# Varying a minibinder against a YdhG-like protein

The target was a YdhG-like domain-containing protein from Bacillota.

Target sequence: MDDIDIYIQQYDSHSQKKLYQLRAIIQELIPDGKEKLSWGVPTYYYKGFLVQFAMNKKHLGFYCSPSAIEHFKERLSDYSTNNKNTIRFALHQDLPIELIKEIIQFRIQENLNQ

Starting binder sequence: MDRMFHAHAAYYSRVEDDFAEQFEENGGNVPEEKIAEFERLQAAYIRAVRAYRRYLRWLRRLQQ

The two are predicted to dock like this:
Amino acid sequence: MDDIDIYIQQYDSHSQKKLYQLRAIIQELIPDGKEKLSWGVPTYYYKGFLVQFAMNKKHLGFYCSPSAIEHFKERLSDYSTNNKNTIRFALHQDLPIELIKEIIQFRIQENLNQ
Amino acid sequence: MDRMFHAHAAYYSRVEDDFAEQFEENGGNVPEEKIAEFERLQAAYIRAVRAYRRYLRWLRRLQQ
Repeated sequence: MDDIDIYIQQYDSHSQKKLYQLRAIIQELIPDGKEKLSWGVPTYYYKGFLVQFAMNKKHLGFYCSPSAIEHFKERLSDYSTNNKNTIRFALHQDLPIELIKEIIQFRIQENLNQ
Repeated sequence: MDRMFHAHAAYYSRVEDDFAEQFEENGGNVPEEKIAEFERLQAAYIRAVRAYRRYLRWLRRLQQ
């Protein structure tokens, strides 16, 4: 059991399901990437900082980049954001799996082009 | 053992809630000193979880 497992398992079973879903998506897209707790939250590196996620009281926060928020702006109209680098996913709604994959792929390309 | 661990977990849960709120409000841009302090508290909590789970596994074996 690693530190990310301990982080996820402190939450209720419904939240754990979403957190493991998100972890699995990220690991699939960056099997060669690095995963660790940074800033106290699951953080992912591939050619630099890639994405993070964190549980909050009322939502799951997904941290990407300001450029990703702007690039996907029209497809994010149904989701709350901090208008900086964070997309908020409500706990009662299913994760938008394909959109999340596209955002991660965009972030991968950004890191490859730097 | 149970009482001590659950008191620590309750304390940590409150600390984590406060930090998570600040972390999100600032887009992850939190002062390094606050990050380091939280990371130390989290590391201590993780160690406590591991110790408690070892203790529970040991108790389970005694019940066989």

Every structure and outcome here was computed, and none was measured.

Round 1 tried Q42Y in the binder's second helix, where Q42 lay against target G40 and hydrogen-bonded to its backbone. Adding the change was predicted to make binding far weaker. The variant had no reliable placement on the target. The bulky tyrosine probably could not reproduce the close fit of glutamine's amide against the backbone.

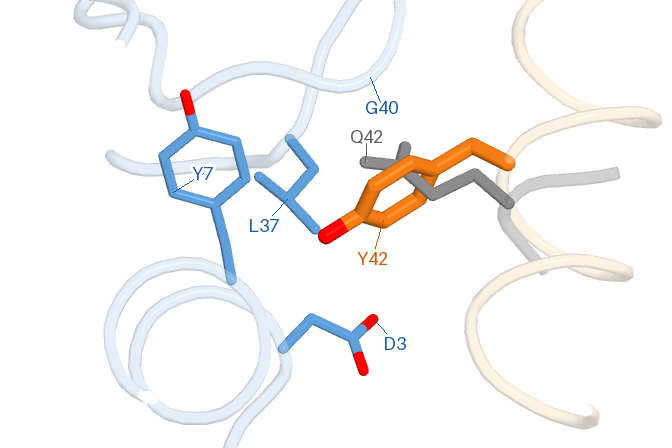
Q42Y is shown near target Y7, L37 and G40, with the old side chain gray, the new one orange and target residues blue. These views use one predicted model apiece and draw its polar contacts as dashes; some don't hold up in repeat predictions, and the text doesn't count them.

Round 2 made E24R in the binder's first helix. E24 formed a salt bridge with target R88 and hydrogen bonds with target N56, H59 and N82. The predicted effect on binding was strongly unfavorable. No dependable complex emerged, plausibly because reversing the charge turned attraction to R88 into repulsion.

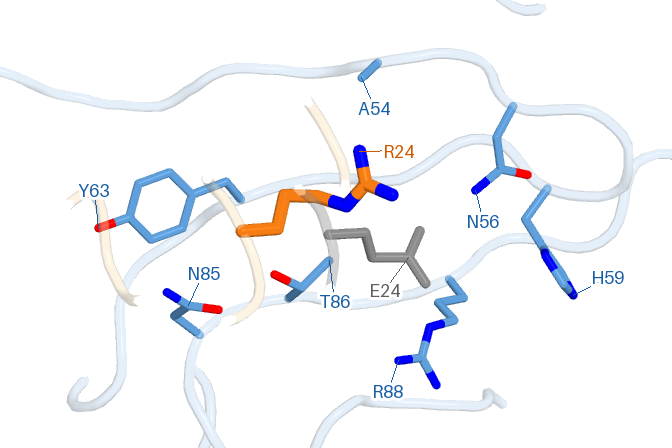
E24R is shown with target N56, H59, Y63 and R88.

Round 3 combined E16L, V49G and R53Q. Binder E16 hydrogen-bonded to target Q10 and Y11, V49 rested on target I6, and R53 met target M1 and Q9. Once these changes were introduced, the modelled interaction weakened sharply, and the binder's position became uncertain. Lost hydrogen bonds or a helix-loosening glycine could have contributed, but the effects were not separated.

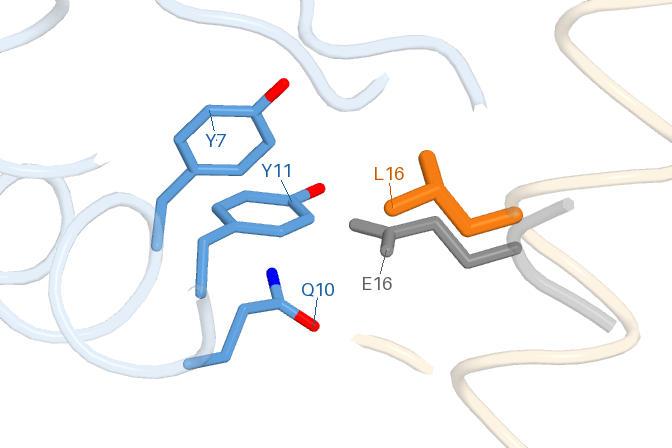
E16L is laid onto the earlier design's pose, beside target Y7, Q10 and Y11.

Round 4 brought together F23I, F38L and Q42R. Binder F23 nestled against target W39 and Y63, while F38 and Q42 both met target G40. The computed verdict was highly detrimental. With no trustworthy complex to inspect, the loss of two aromatic rings and the replacement of the glutamine all remained possible causes.

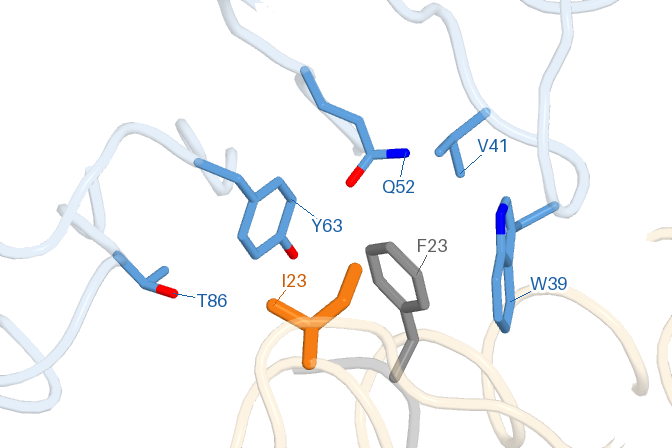
F23I appears among target W39, V41 and Y63.

Round 5 tested D17Q, F23V and R50E. Binder D17 touched target K57, F23 touched target W39 and Y63, and R50 formed a salt bridge with target D3. For this variant, predicted binding strength shrank greatly, and no clear binding arrangement was found. An acid facing D3 was one plausible problem, and a smaller side chain at position 23 another.

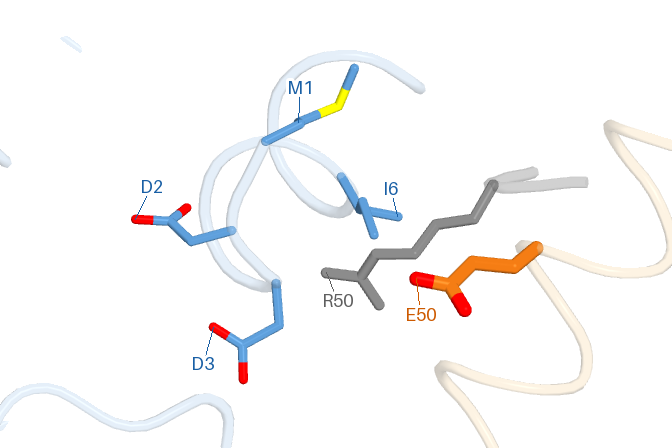
R50E is shown beside target M1, D2, D3 and I6.

Round 6 tried R50M alone. Besides pairing with target D3, binder R50 hydrogen-bonded to the backbone of target M1 and leaned on target I6. The change yielded a much looser predicted binder that could not be placed with confidence. Methionine keeps a long, greasy chain, so arginine's charge and hydrogen bonding were probably what was missed.

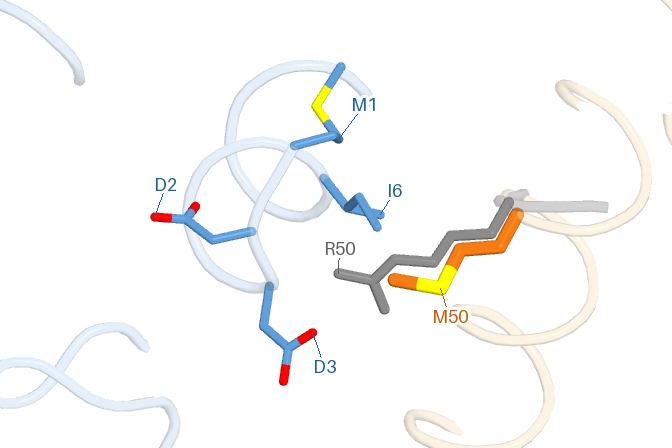
R50M is shown beside target M1, D2, D3 and I6.

Round 7, still working from the starting design, made I35V where the binder's second helix rested on target W39. Adding it was expected to make binding tighter, and the variant became the running best. Valine, one carbon smaller, kept the same contact with W39, so the contacts did not explain the gain.

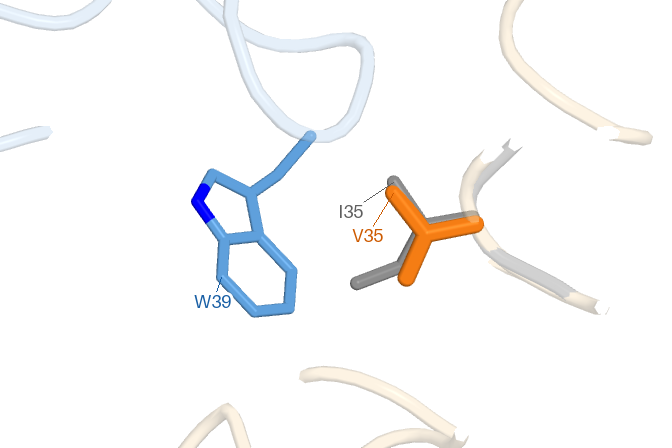
I35V appears next to target W39.

Round 8 tested Y12L in the binder's first helix, where Y12 only grazed target Q10. The call on predicted binding was strongly unfavorable, and the variant had no convincing pose. So faint a contact hardly explained the loss, though leucine may have been a poor neighbor for the polar glutamine.

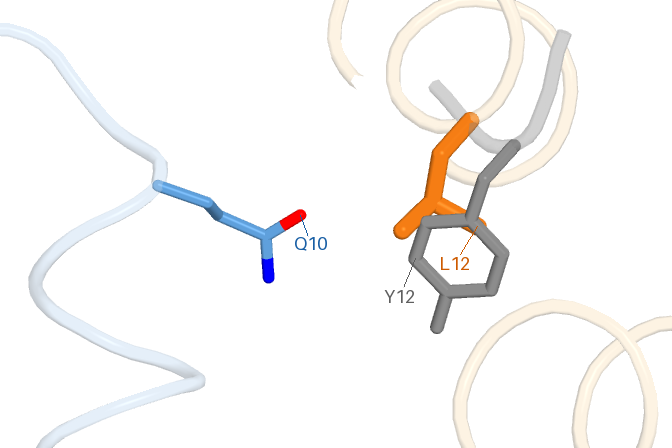
Y12L appears next to target Q10.

Round 9 made R53M. Binder R53 lay against target M1 and hydrogen-bonded to target Q9. With methionine in place, the modelled interaction weakened. The M1 contact survived, but the bond to Q9 disappeared, and binder E24 lost its packing against target T86 and R88. The missing polar tip likely accounted for some of the cost.

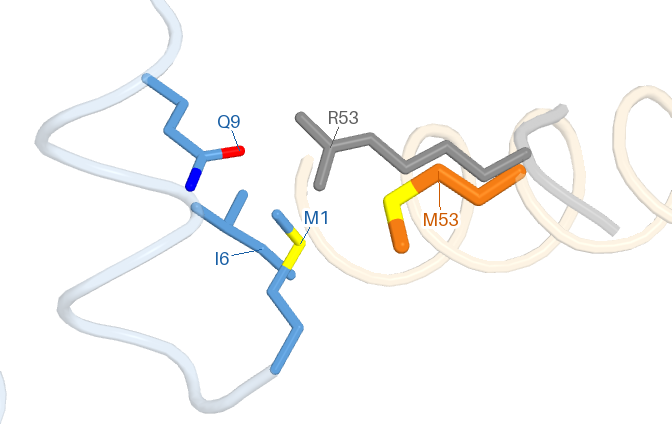
R53M is shown with target M1, I6 and Q9.

Round 10 tried E16R, replacing a binder glutamate that hydrogen-bonded to target Q10 and Y11. The computed verdict was beneficial, and E16R joined I35V in the running best. Arginine bonded to both partners and also packed against them, while binder E21 gained a backbone hydrogen bond with target N56. The longer side chain seemed to add contact surface without giving up polar interactions.

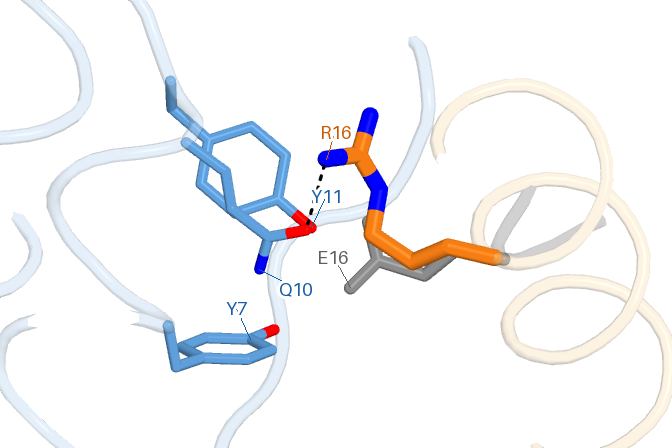
E16R is shown with target Y7, Q10 and Y11.

Round 11 tested Y12H at the binder tyrosine that brushed target Q10. For this variant, predicted binding strength stayed about the same, and the running best kept Y12. Histidine made a hydrogen bond to Q10, but such a bond may gain little when it merely replaces bonds to water.

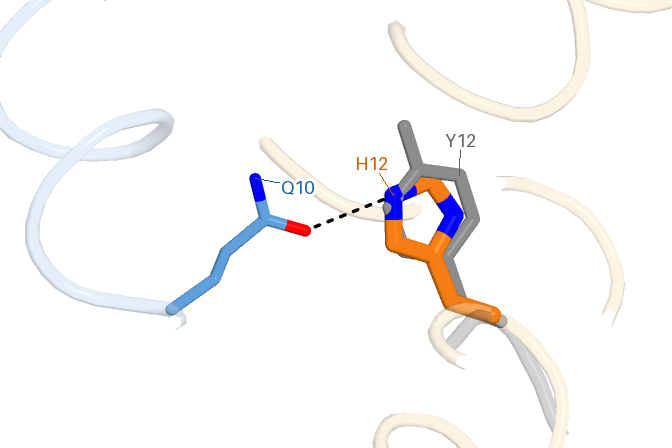
Y12H appears beside target Q10.

Round 12 made R16L, at the binder arginine that bonded to and lay along target Q10 and Y11. The change yielded a far looser predicted binder, with no settled position on the target. Leucine's side chain is shorter and cannot hydrogen-bond, which probably left those polar partners unmatched.

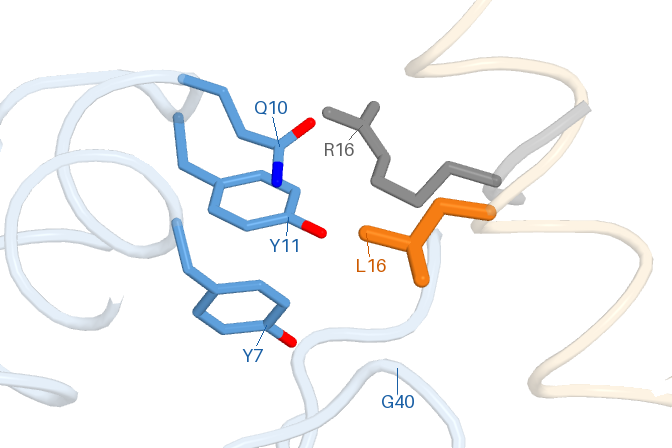
R16L is shown with target Y7, Q10, Y11 and G40.

Round 13 tried Y45H in the binder's second helix, where Y45 pressed against target Q10. Adding it was predicted to make binding much weaker. Histidine scarcely reached Q10, and the backbone bond between binder E21 and target N56 was lost. The smaller, more polar ring apparently could not fill the tyrosine's space.

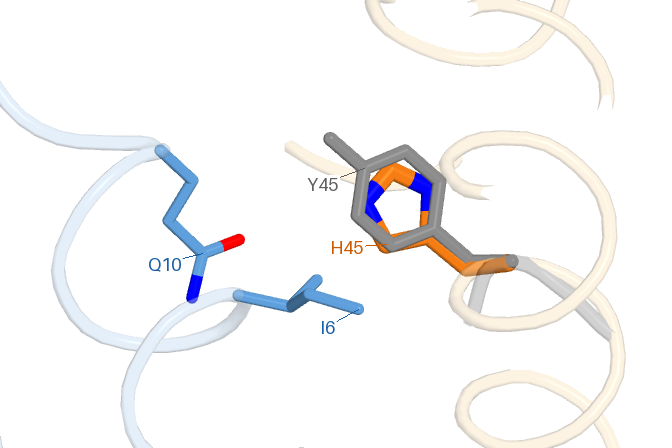
Y45H appears with target I6 and Q10.

Round 14 tested Q42S, at the binder glutamine bonded to the backbone of target G40. The predicted effect was unfavorable. Serine only skimmed G40 and was likely too short to make the bond. Binder F19, F38 and E39 gained packing against target W39, but binder E21 lost its bond to target N56, and E24 its packing against target R88.

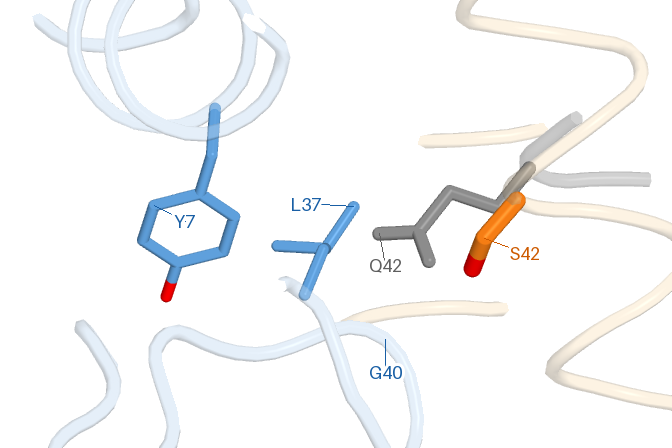
Q42S is shown near target Y7, L37 and G40.

Round 15 made R50E on its own, replacing the binder arginine that engaged target M1, D3 and I6. Once it was introduced, the modelled interaction weakened greatly. Glutamate lost those interactions and put a negative charge close to D3, while more distant contacts with target N56 and Y63 also slipped. Together with R50M, this suggested that the target's acidic N-terminal end needed a positive partner.

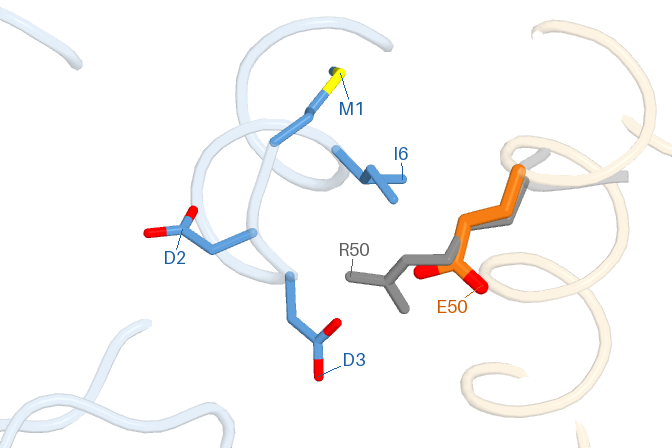
R50E appears with target M1, D2, D3 and I6.

Round 16 combined Y12R, F38I and R53Y. Binder Y12 grazed target Q10, F38 covered target G40, and R53 contacted target M1 and Q9. The computed verdict was severely detrimental. Binder R12 bonded to Q10 while R16 lost its hold there, hinting at competition between the arginines. Binder I38 met target W39 instead of G40, and Y53 kept only the M1 contact. New contacts elsewhere with target W39 and K84 did not compensate, and no single change could be blamed.

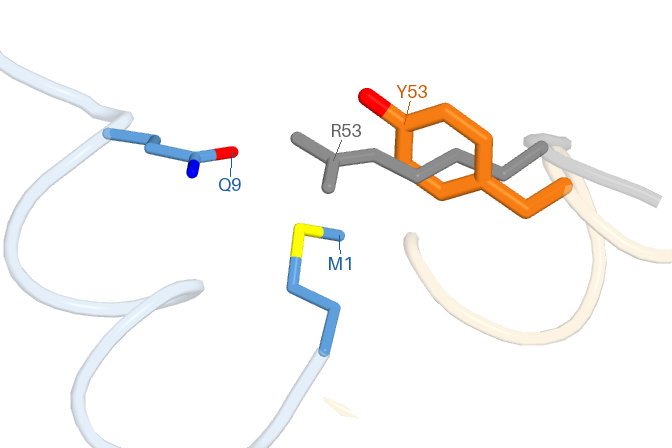
R53Y is shown beside target M1 and Q9.

Round 17 tried R16M, again at the binder arginine facing target Q10 and Y11. For this variant, expected binding strength fell steeply, and the modelled complex was unreliable. Glutamate and arginine had both supported a complex here, whereas leucine and methionine had not, suggesting that hydrogen bonding mattered more than the sign of the charge.

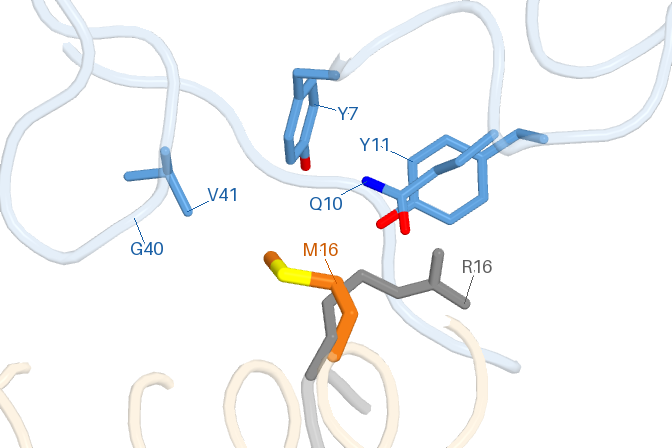
R16M is shown with target Y7, Q10 and Y11.

Round 18 grouped A20G, E21K and V49A. Binder A20 lightly touched target M55 and N56, E21 had its backbone bond with N56, and V49 sat against target I6. Together the changes yielded a looser predicted binder. G20 and K21 made only glancing contact with N56, as did A49 with I6, and binder E24 lost packing against target R88. Thinner packing and a more flexible helix were both plausible causes.

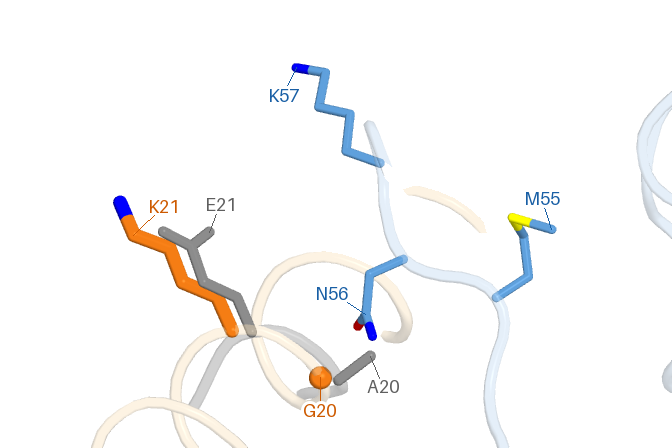
E21K and A20G appear with target M55, N56 and K57.

Round 19 combined H8F, F19Y and E24D in the binder's first helix. H8 had no lasting target contact, and F19 just brushed target W39. E24 paired with target R88 and also contacted target N56, H59, Y63, N82 and T86. Adding the three changes was predicted to make binding tighter, and all entered the running best.

Binder Y19 now lay against target W39 and hydrogen-bonded to its backbone, while F8 still had no steady partner. The shorter D24 kept only the R88 salt bridge and the H59 hydrogen bond. Binder A20 settled against target N56, and F23 against target V41 and A54, although the bonds from binder R16 to target Y11 and binder E21 to target N56 were lost. Tyrosine's hydroxyl and a closer seating of the helix may have helped, but none of the changes was tested alone.

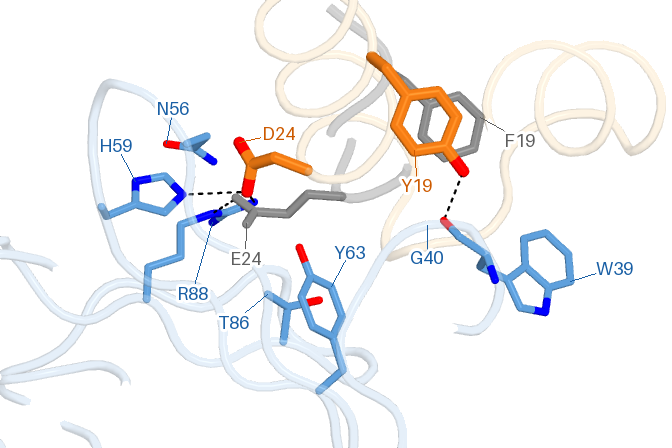
E24D and F19Y are shown with target W39, H59, Y63 and R88.

That variant was the best overall. It carried H8F, E16R, F19Y, E24D and I35V, had a confidently modelled interface, and was predicted to bind far better than the starting design.

Final binder sequence: MDRMFHAFAAYYSRVRDDYAEQFDENGGNVPEEKVAEFERLQAAYIRAVRAYRRYLRWLRRLQQ

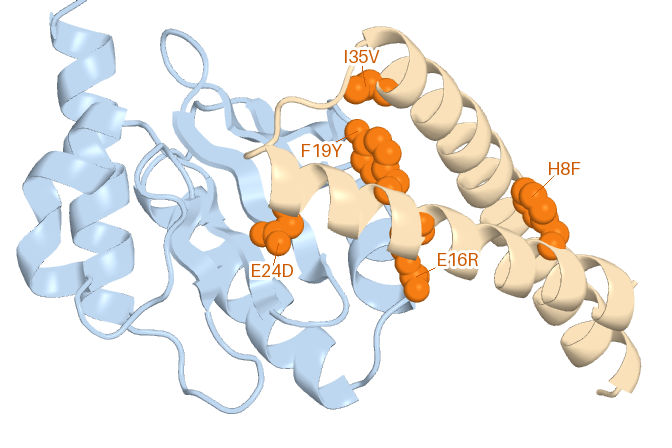
The whole final complex is shown with the target pale blue, the binder pale orange and the side chains that differ from the start as orange spheres.

For this target, the predictions favored two charge pairs: arginine at binder position 50 facing target D3, and an acid at position 24 facing target R88 and H59. Either glutamate or aspartate served at 24. They also favored long polar side chains, with arginine at 16 along target Q10 and Y11, and glutamine at 42 reaching the backbone of target G40. Arginine was preferred at 53 too, although its bond to target Q9 was absent from the final model.

For packing, the favored binder placed valine at 35 and tyrosine at 19 against target W39, phenylalanine at 38 over target G40, and phenylalanine at 23 against target V41, A54 and Y63. Binder Y45, I46 and V49 gathered around target I6. Among these positions, only 35 and 45 were tested singly, so the other preferences were less certain.

The predictions argued against reversing the charge at binder position 24 or 50, putting leucine at 12 or 16 or methionine at 16, 50 or 53, and shrinking the ring at 45. At 42, both a shorter and a bulkier side chain fared worse, suggesting that the target needed polar groups with the reach and shape to meet their partners.